The surface this binder covers has two parts: a row of strands with their neighbouring loops, and a group of helices rich in aromatic and aliphatic side chains. Both belong to the target, a RING-type E3 ubiquitin transferase from Enterobacteriaceae. Every structure and binding outcome here is predicted by computation, and none is measured.

Target: MSLEYINVSDNHLFALPELPASLEYINVSDNHLSVLPRLPMSLELLDAARNALEVIPDFPERDDHIIRIFWLNQNRITAIPESILGLSSDSVVNLRENQLSPRIMQTLLQQTAQPDYHGPRIYFSMSDGQQNTLHRPLADAVTAWFPENKQSDVSQIWHAFEHEEHANTFSAFLDRLSDTVSARNTSGFREQVAAWLGKLSASAELRQQSFAIAADAN

Starting binder, a 91-residue minibinder with four helices: MSEEEEKKERLRELAKRFLEEIKEKYGDRKVYKYIIEELEEKIEDFLEAVEKGENYYKAFGRFFGYALDIVEDLPGAEDILFEIFFEALSN

Each round alters the template, the best design so far, and is judged against it. Changes are always in the binder, and the contact partners named are always in the target.

Problem. In helix 3, Gly61 grazes Ile213, Asp216 and Ala217, while Asp69 forms a salt bridge with Arg176. What do G61S and D69G do together?

Solution. They bring a large predicted loss, and the binder can no longer be placed reliably. Glycine at 69 cannot form the salt bridge and may loosen the helix, but the two changes cannot be judged separately.

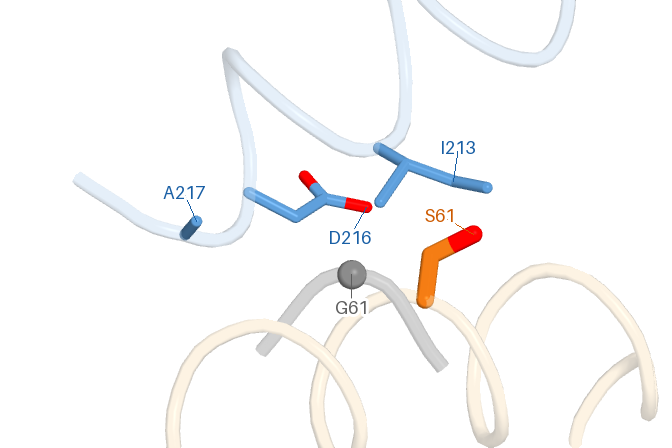
G61S beside target Ile213, Asp216 and Ala217, with the old side chain gray, the new one orange and target residues blue. Each close-up shows one of several predicted models, with close polar atoms joined by dashes; some don't hold up in repeat predictions, and the text doesn't count them.

Problem. Lys30 in helix 2 pairs with Glu4 and Glu24, and Arg62 in helix 3 brushes Asp216. How do K30R and R62Y fare?

Solution. Predicted binding is essentially unchanged, and the template stays. Arg30 keeps only the Glu24 bridge, while Tyr62 rests against Asp216, perhaps an even trade.

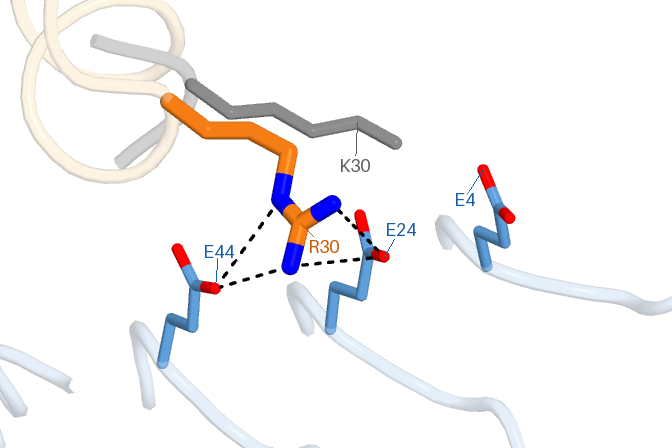
K30R with target Glu4, Glu24 and Glu44.

Problem. Leu68 in helix 3 leans on Arg176, and Glu78 in helix 4 hydrogen-bonds to Val181 and Ser182. What follows from L68M and E78L?

Solution. Predicted binding holds level, so neither is kept. Met68 adds Phe173 and Leu177, and Leu78 meets Thr180 and Phe189. New hydrophobic contact may offset the lost hydrogen bonds.

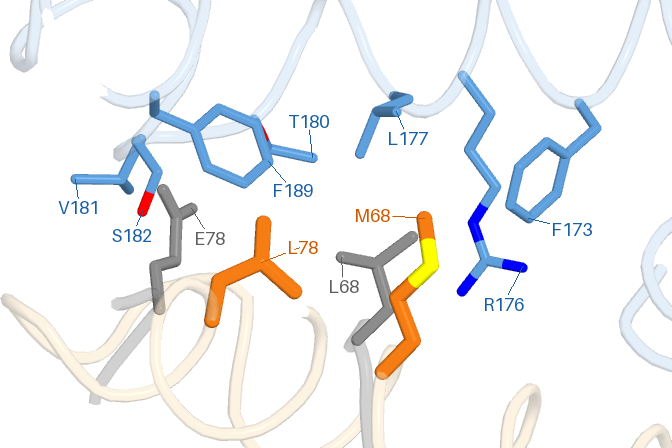
E78L and L68M among target Phe173, Arg176, Ser182 and Phe189.

Problem. Phe82 in helix 4 nestles among Leu177, Thr180, Ser182 and Phe189. What is the effect of F82M?

Solution. Predicted binding is weaker. Methionine retains only Leu177 and Phe189, and its flexible chain may suit the site less well than a flat ring.

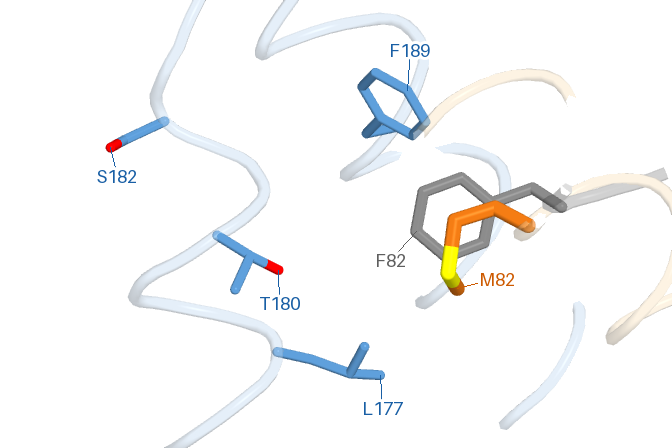
F82M with target Leu177, Thr180, Ser182 and Phe189.

Problem. Lys7 in helix 1 pairs with Glu205. In helix 3, Lys58 touches Asp216, Gly61 lies near it, and Asp73 contacts Ile69 and hydrogen-bonds to Trp71. What about K7R, K58H, G61K and D73M?

Solution. The set gives a predicted loss. Lys61 gains a bridge to Asp216, but Arg7 and His58 hold no lasting contact, and Met73 touches Ile69 and Trp71 without the hydrogen bond. No single change can be blamed.

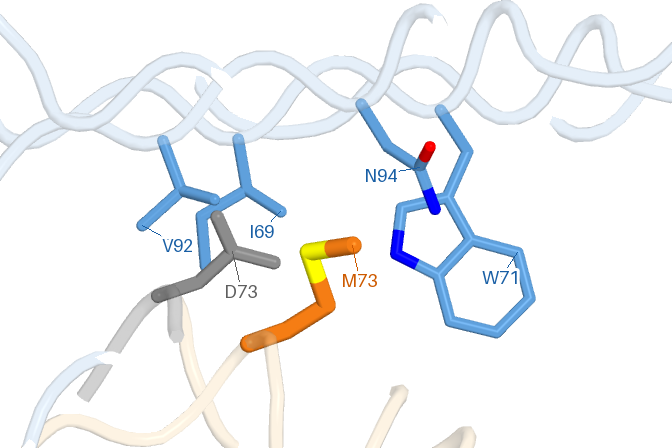
D73M near target Ile69 and Trp71.

Problem. The binder's Asp73 faces the strand residues Ile69 and Trp71. What does D73F do alone?

Solution. Predicted binding is improved, and this design becomes the template. Phe73 gives up the hydrogen bond but covers Ile69, Trp71, Val92 and Asn94. This largely hydrophobic patch probably accepts a ring more readily than a charge. The binder's Arg62 also gains a bridge to Asp216.

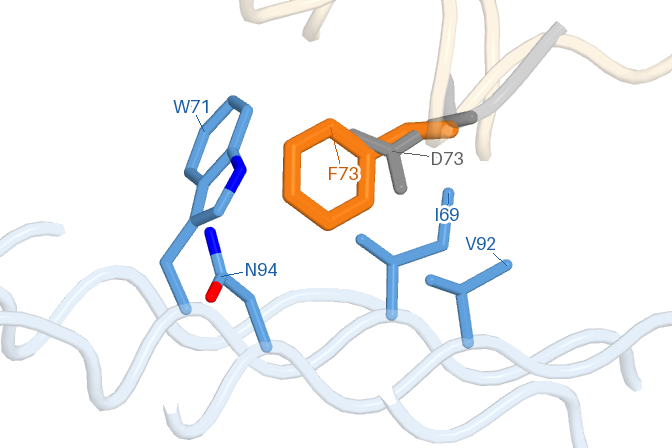
D73F with target Ile69, Trp71, Val92 and Asn94.

Problem. In the new template, Phe82 still touches Leu177, Thr180, Ser182 and Phe189. How does F82M fare here?

Solution. Again there is a predicted loss. Met82 lets go of Thr180 and Ser182 as before, suggesting that it fits poorly whichever residue occupies binder position 73.

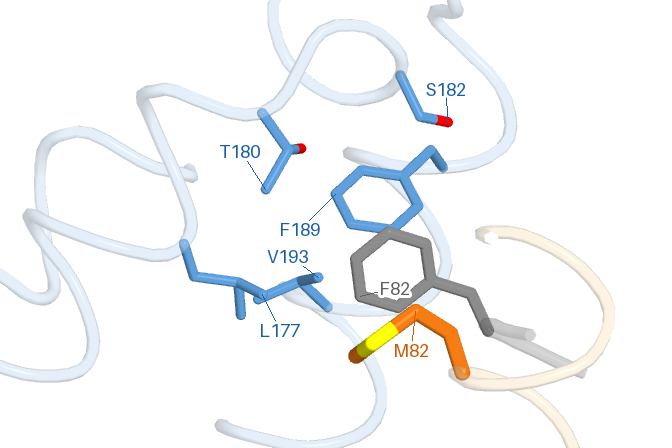
F82M among target Leu177, Thr180, Phe189 and Val193.

Problem. Glu72 in helix 3 forms a salt bridge with Arg96 and contacts Tyr123, partly through a backbone hydrogen bond. What happens with E72L?

Solution. Predicted binding is much weaker. Leucine preserves both interactions with Tyr123 but cannot pair with Arg96, so the missing charge is the likely cause.

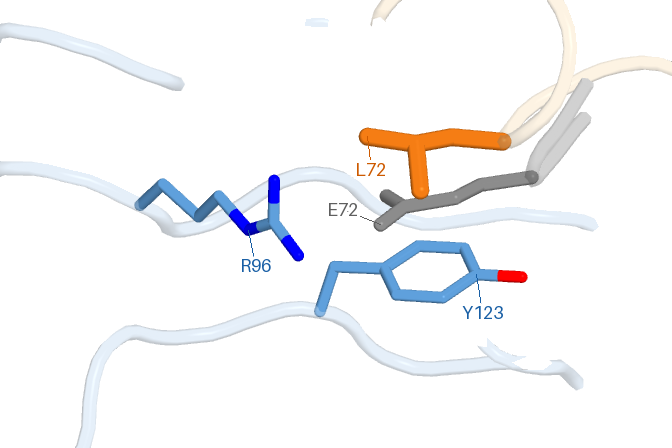
E72L beside target Arg96 and Tyr123.

Problem. Lys58 now touches Ala212 and bridges to Asp216, while Phe82 occupies its site by Leu177 and Phe189. What do K58H and F82T do?

Solution. Predicted binding is about the same, and the template stands. His58 loses the bridge but reaches His166 and hydrogen-bonds to the backbone of Ala212. Thr82 touches only Phe189. Histidine may be compensating, or threonine may be tolerated where methionine is not; the contacts do not settle which.

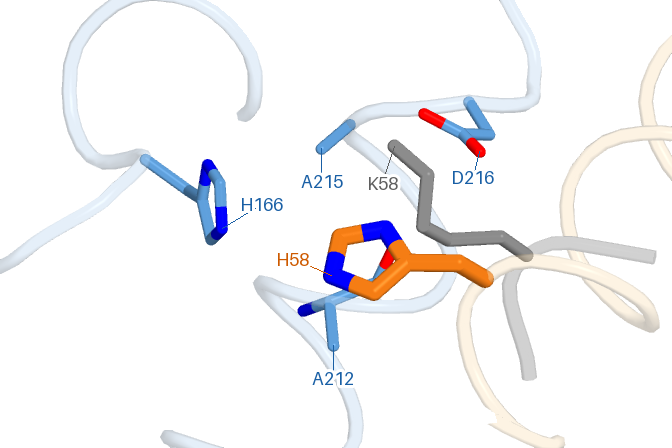
K58H with target His166, Ala212 and Asp216.

Problem. Tyr32 in helix 2 touches Ile67 and Ile69, Leu68 touches Arg176, and Glu72 pairs with Arg96. Phe86 in helix 4 lies among Phe189, Gln192, Val193 and Trp196. What comes of Y32F, L68M, E72A and F86Y?

Solution. A large predicted loss follows. Phe32 keeps only Ile69, Met68 stays on Arg176, Ala72 lacks the salt bridge, and Tyr86 retains only Trp196. The broken bridge echoes E72L, though the other changes may contribute.

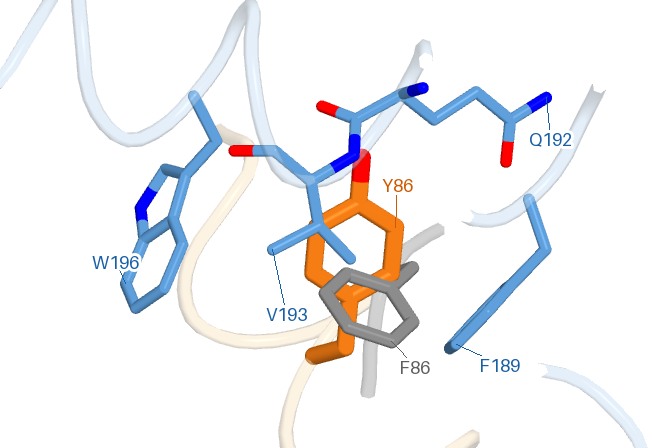
F86Y with target Phe189, Gln192, Val193 and Trp196.

Problem. Asn91, the binder's C-terminal residue, makes glancing contact with Leu206 and Gln209. What is the result of N91P?

Solution. Predicted binding is reduced. Pro91 only skims Leu206, and the binder's distant Arg62 loses its bridge to Asp216. Proline may shift the end of helix 4, but the local contacts explain little.

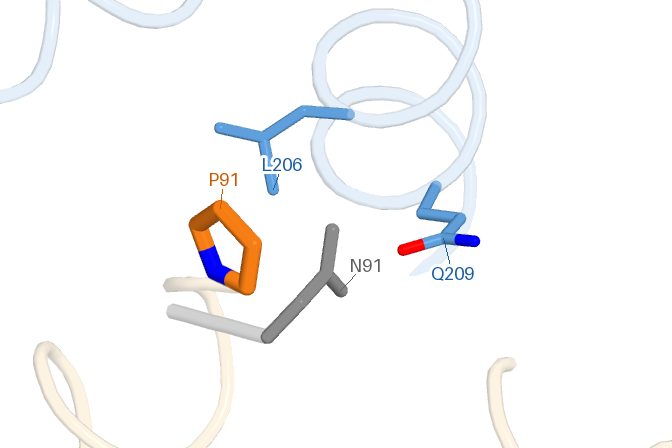
N91P near target Leu206 and Gln209.

Problem. Lys58 engages Ala212 and Asp216, and Phe86 sits against Phe189, Gln192, Val193 and Trp196. How do K58M and F86Q perform?

Solution. The pair makes predicted binding weaker. Met58 keeps only Ala212. Gln86 hydrogen-bonds to Gln192 but leaves its hydrophobic neighbours, probably a poor exchange, although the lost charge at 58 could also matter.

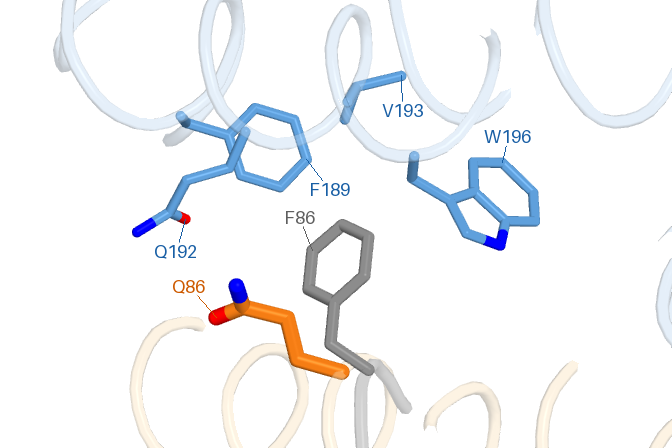
F86Q with target Phe189, Gln192 and Trp196.

Problem. The ring of Phe82 meets Leu177, Thr180, Ser182 and Phe189. What does adding a hydroxyl through F82Y do?

Solution. Predicted binding is sharply reduced. Tyr82 keeps all these partners except Ser182, yet the binder's Gly65 and Arg62 lose polar links to Arg176 and Asp216. The hydroxyl may lack room and nudge the binder out of position.

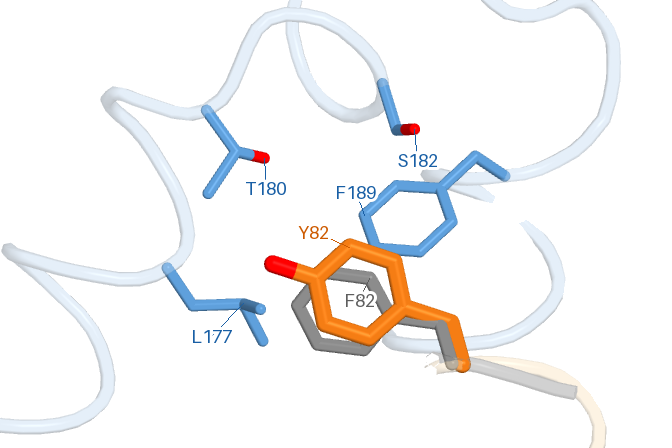
F82Y among target Leu177, Thr180, Ser182 and Phe189.

Problem. In helix 3, Phe60 touches Ile213 and Leu68 touches Arg176. In helix 4, Phe86 lies by Phe189 and Trp196, and Leu89 meets Trp196, Ser210 and Ile213. What do F60V, L68F, F86P and L89F yield?

Solution. The predicted loss is large. Val60 keeps Ile213, Phe68 adds Phe173 and Leu177, and Phe89 adds Leu206, but Pro86 holds only Trp196. Proline removes a ring and tends to disrupt helices, making it a plausible but unproven cause.

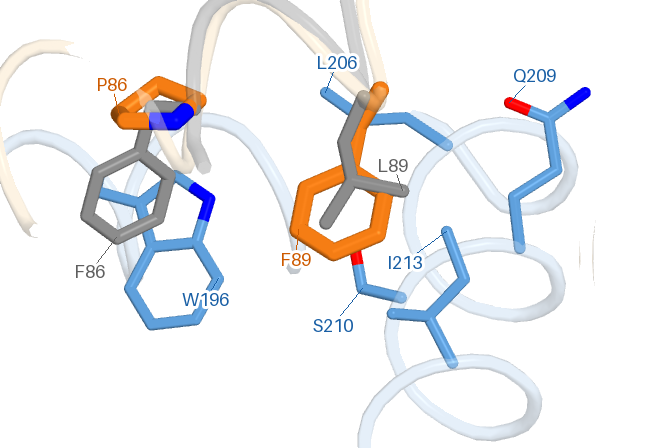
L89F and F86P near target Trp196, Leu206 and Ile213, with the old binder laid onto the new pose.

Problem. Glu38 in helix 2 hydrogen-bonds to Tyr25 and Asn27 but lies close to the negative Asp47. Ile80 in helix 4 has no stable partner. What do E38P and I80K do?

Solution. They give a predicted gain, and both enter the template. Neither new residue holds a steady contact, though the binder's Phe73 now reaches Tyr123 and its Leu89 reaches Leu206. Relief of repulsion from Asp47 may help, but neither change is tested alone.

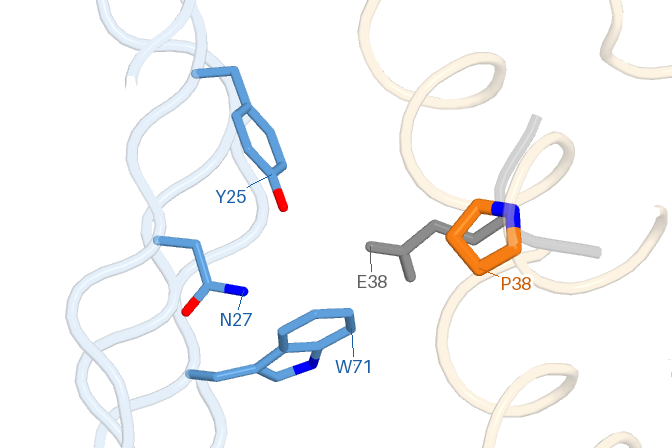
E38P near target Tyr25, Asn27 and Trp71.

Problem. Ile35 in helix 2 touches Leu45, and Phe73 covers Ile69, Trp71, Val92, Asn94 and Tyr123. Ile43 in helix 2 and Leu74 in a loop have no steady partners. What follows from I35V, I43V, F73S and L74F?

Solution. Predicted binding is stronger, and all four join the template. Val35 meets Trp71, while Ser73 touches Ile69 and restores the hydrogen bond to Trp71. Val43 and Phe74 still lack partners, but the binder's Pro75 now rests on Arg121. Credit cannot be divided, yet a ring at 73 appears dispensable here. The earlier gain may have come partly from removing aspartate's charge.

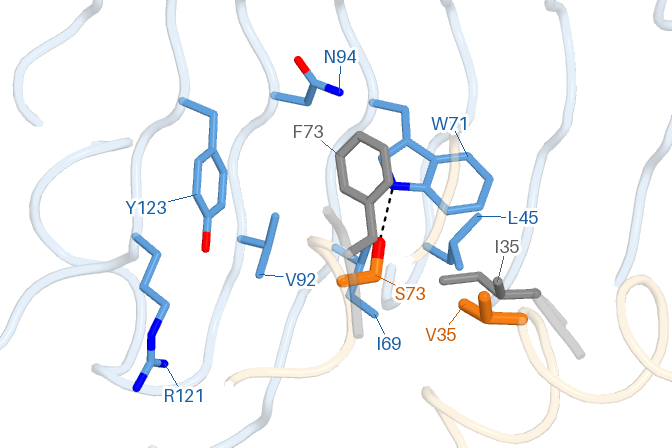
F73S and I35V with target Leu45, Ile69, Trp71 and Arg121.

Problem. Phe86 remains surrounded by Phe189, Gln192, Val193 and Trp196. What is the effect of F86A?

Solution. Predicted binding is far weaker. Alanine only brushes Gln192, probably leaving a hydrophobic hollow unfilled. This lone change supports the suspicion that losing Phe86 hurts in the earlier combinations too.

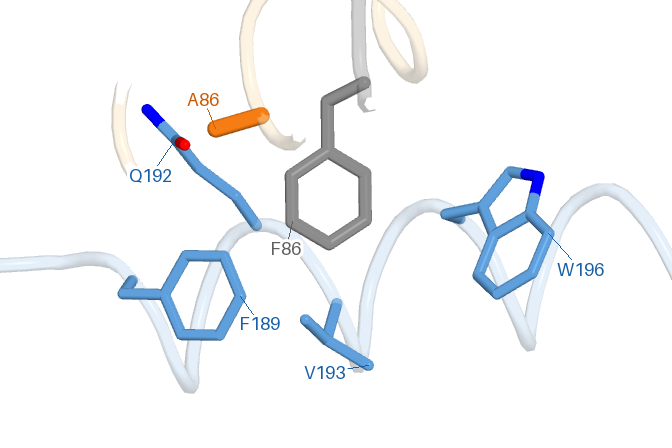
F86A with target Phe189, Gln192, Val193 and Trp196.

The best design overall carries I35V, E38P, I43V, D73S, L74F and I80K relative to the start. Its predicted binding is much stronger, and its interface is modelled with confidence.

Best design: MSEEEEKKERLRELAKRFLEEIKEKYGDRKVYKYVIEPLEEKVEDFLEAVEKGENYYKAFGRFFGYALDIVESFPGAEDKLFEIFFEALSN

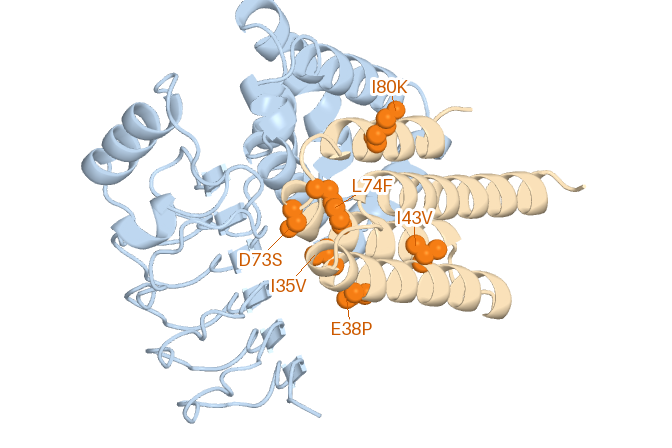
The whole final complex, with the target pale blue, the binder pale orange and side chains that differ from the start as orange spheres.

On the target's helices, the predictions favor phenylalanine at binder position 86, against Phe189, Val193 and Trp196, and at 82, against Leu177 and Phe189. Alanine at 86 and methionine or tyrosine at 82 are best avoided, while threonine at 82 breaks even in its one pairing. The binder's Phe64, Phe85 and Leu89 extend this hydrophobic face, though none is tested alone.

Among charged contacts, the predictions most clearly favor Glu72 opposite the target's Arg96. The binder's Asp69 opposite Arg176 also seems worth keeping, on less direct evidence. Beside the target's Ile69 and Trp71, they favor an uncharged residue at binder position 73, either phenylalanine or, with its accompanying changes, serine. They also lean against an acid at binder position 38 near the target's Asp47, and against proline at the binder's C-terminus.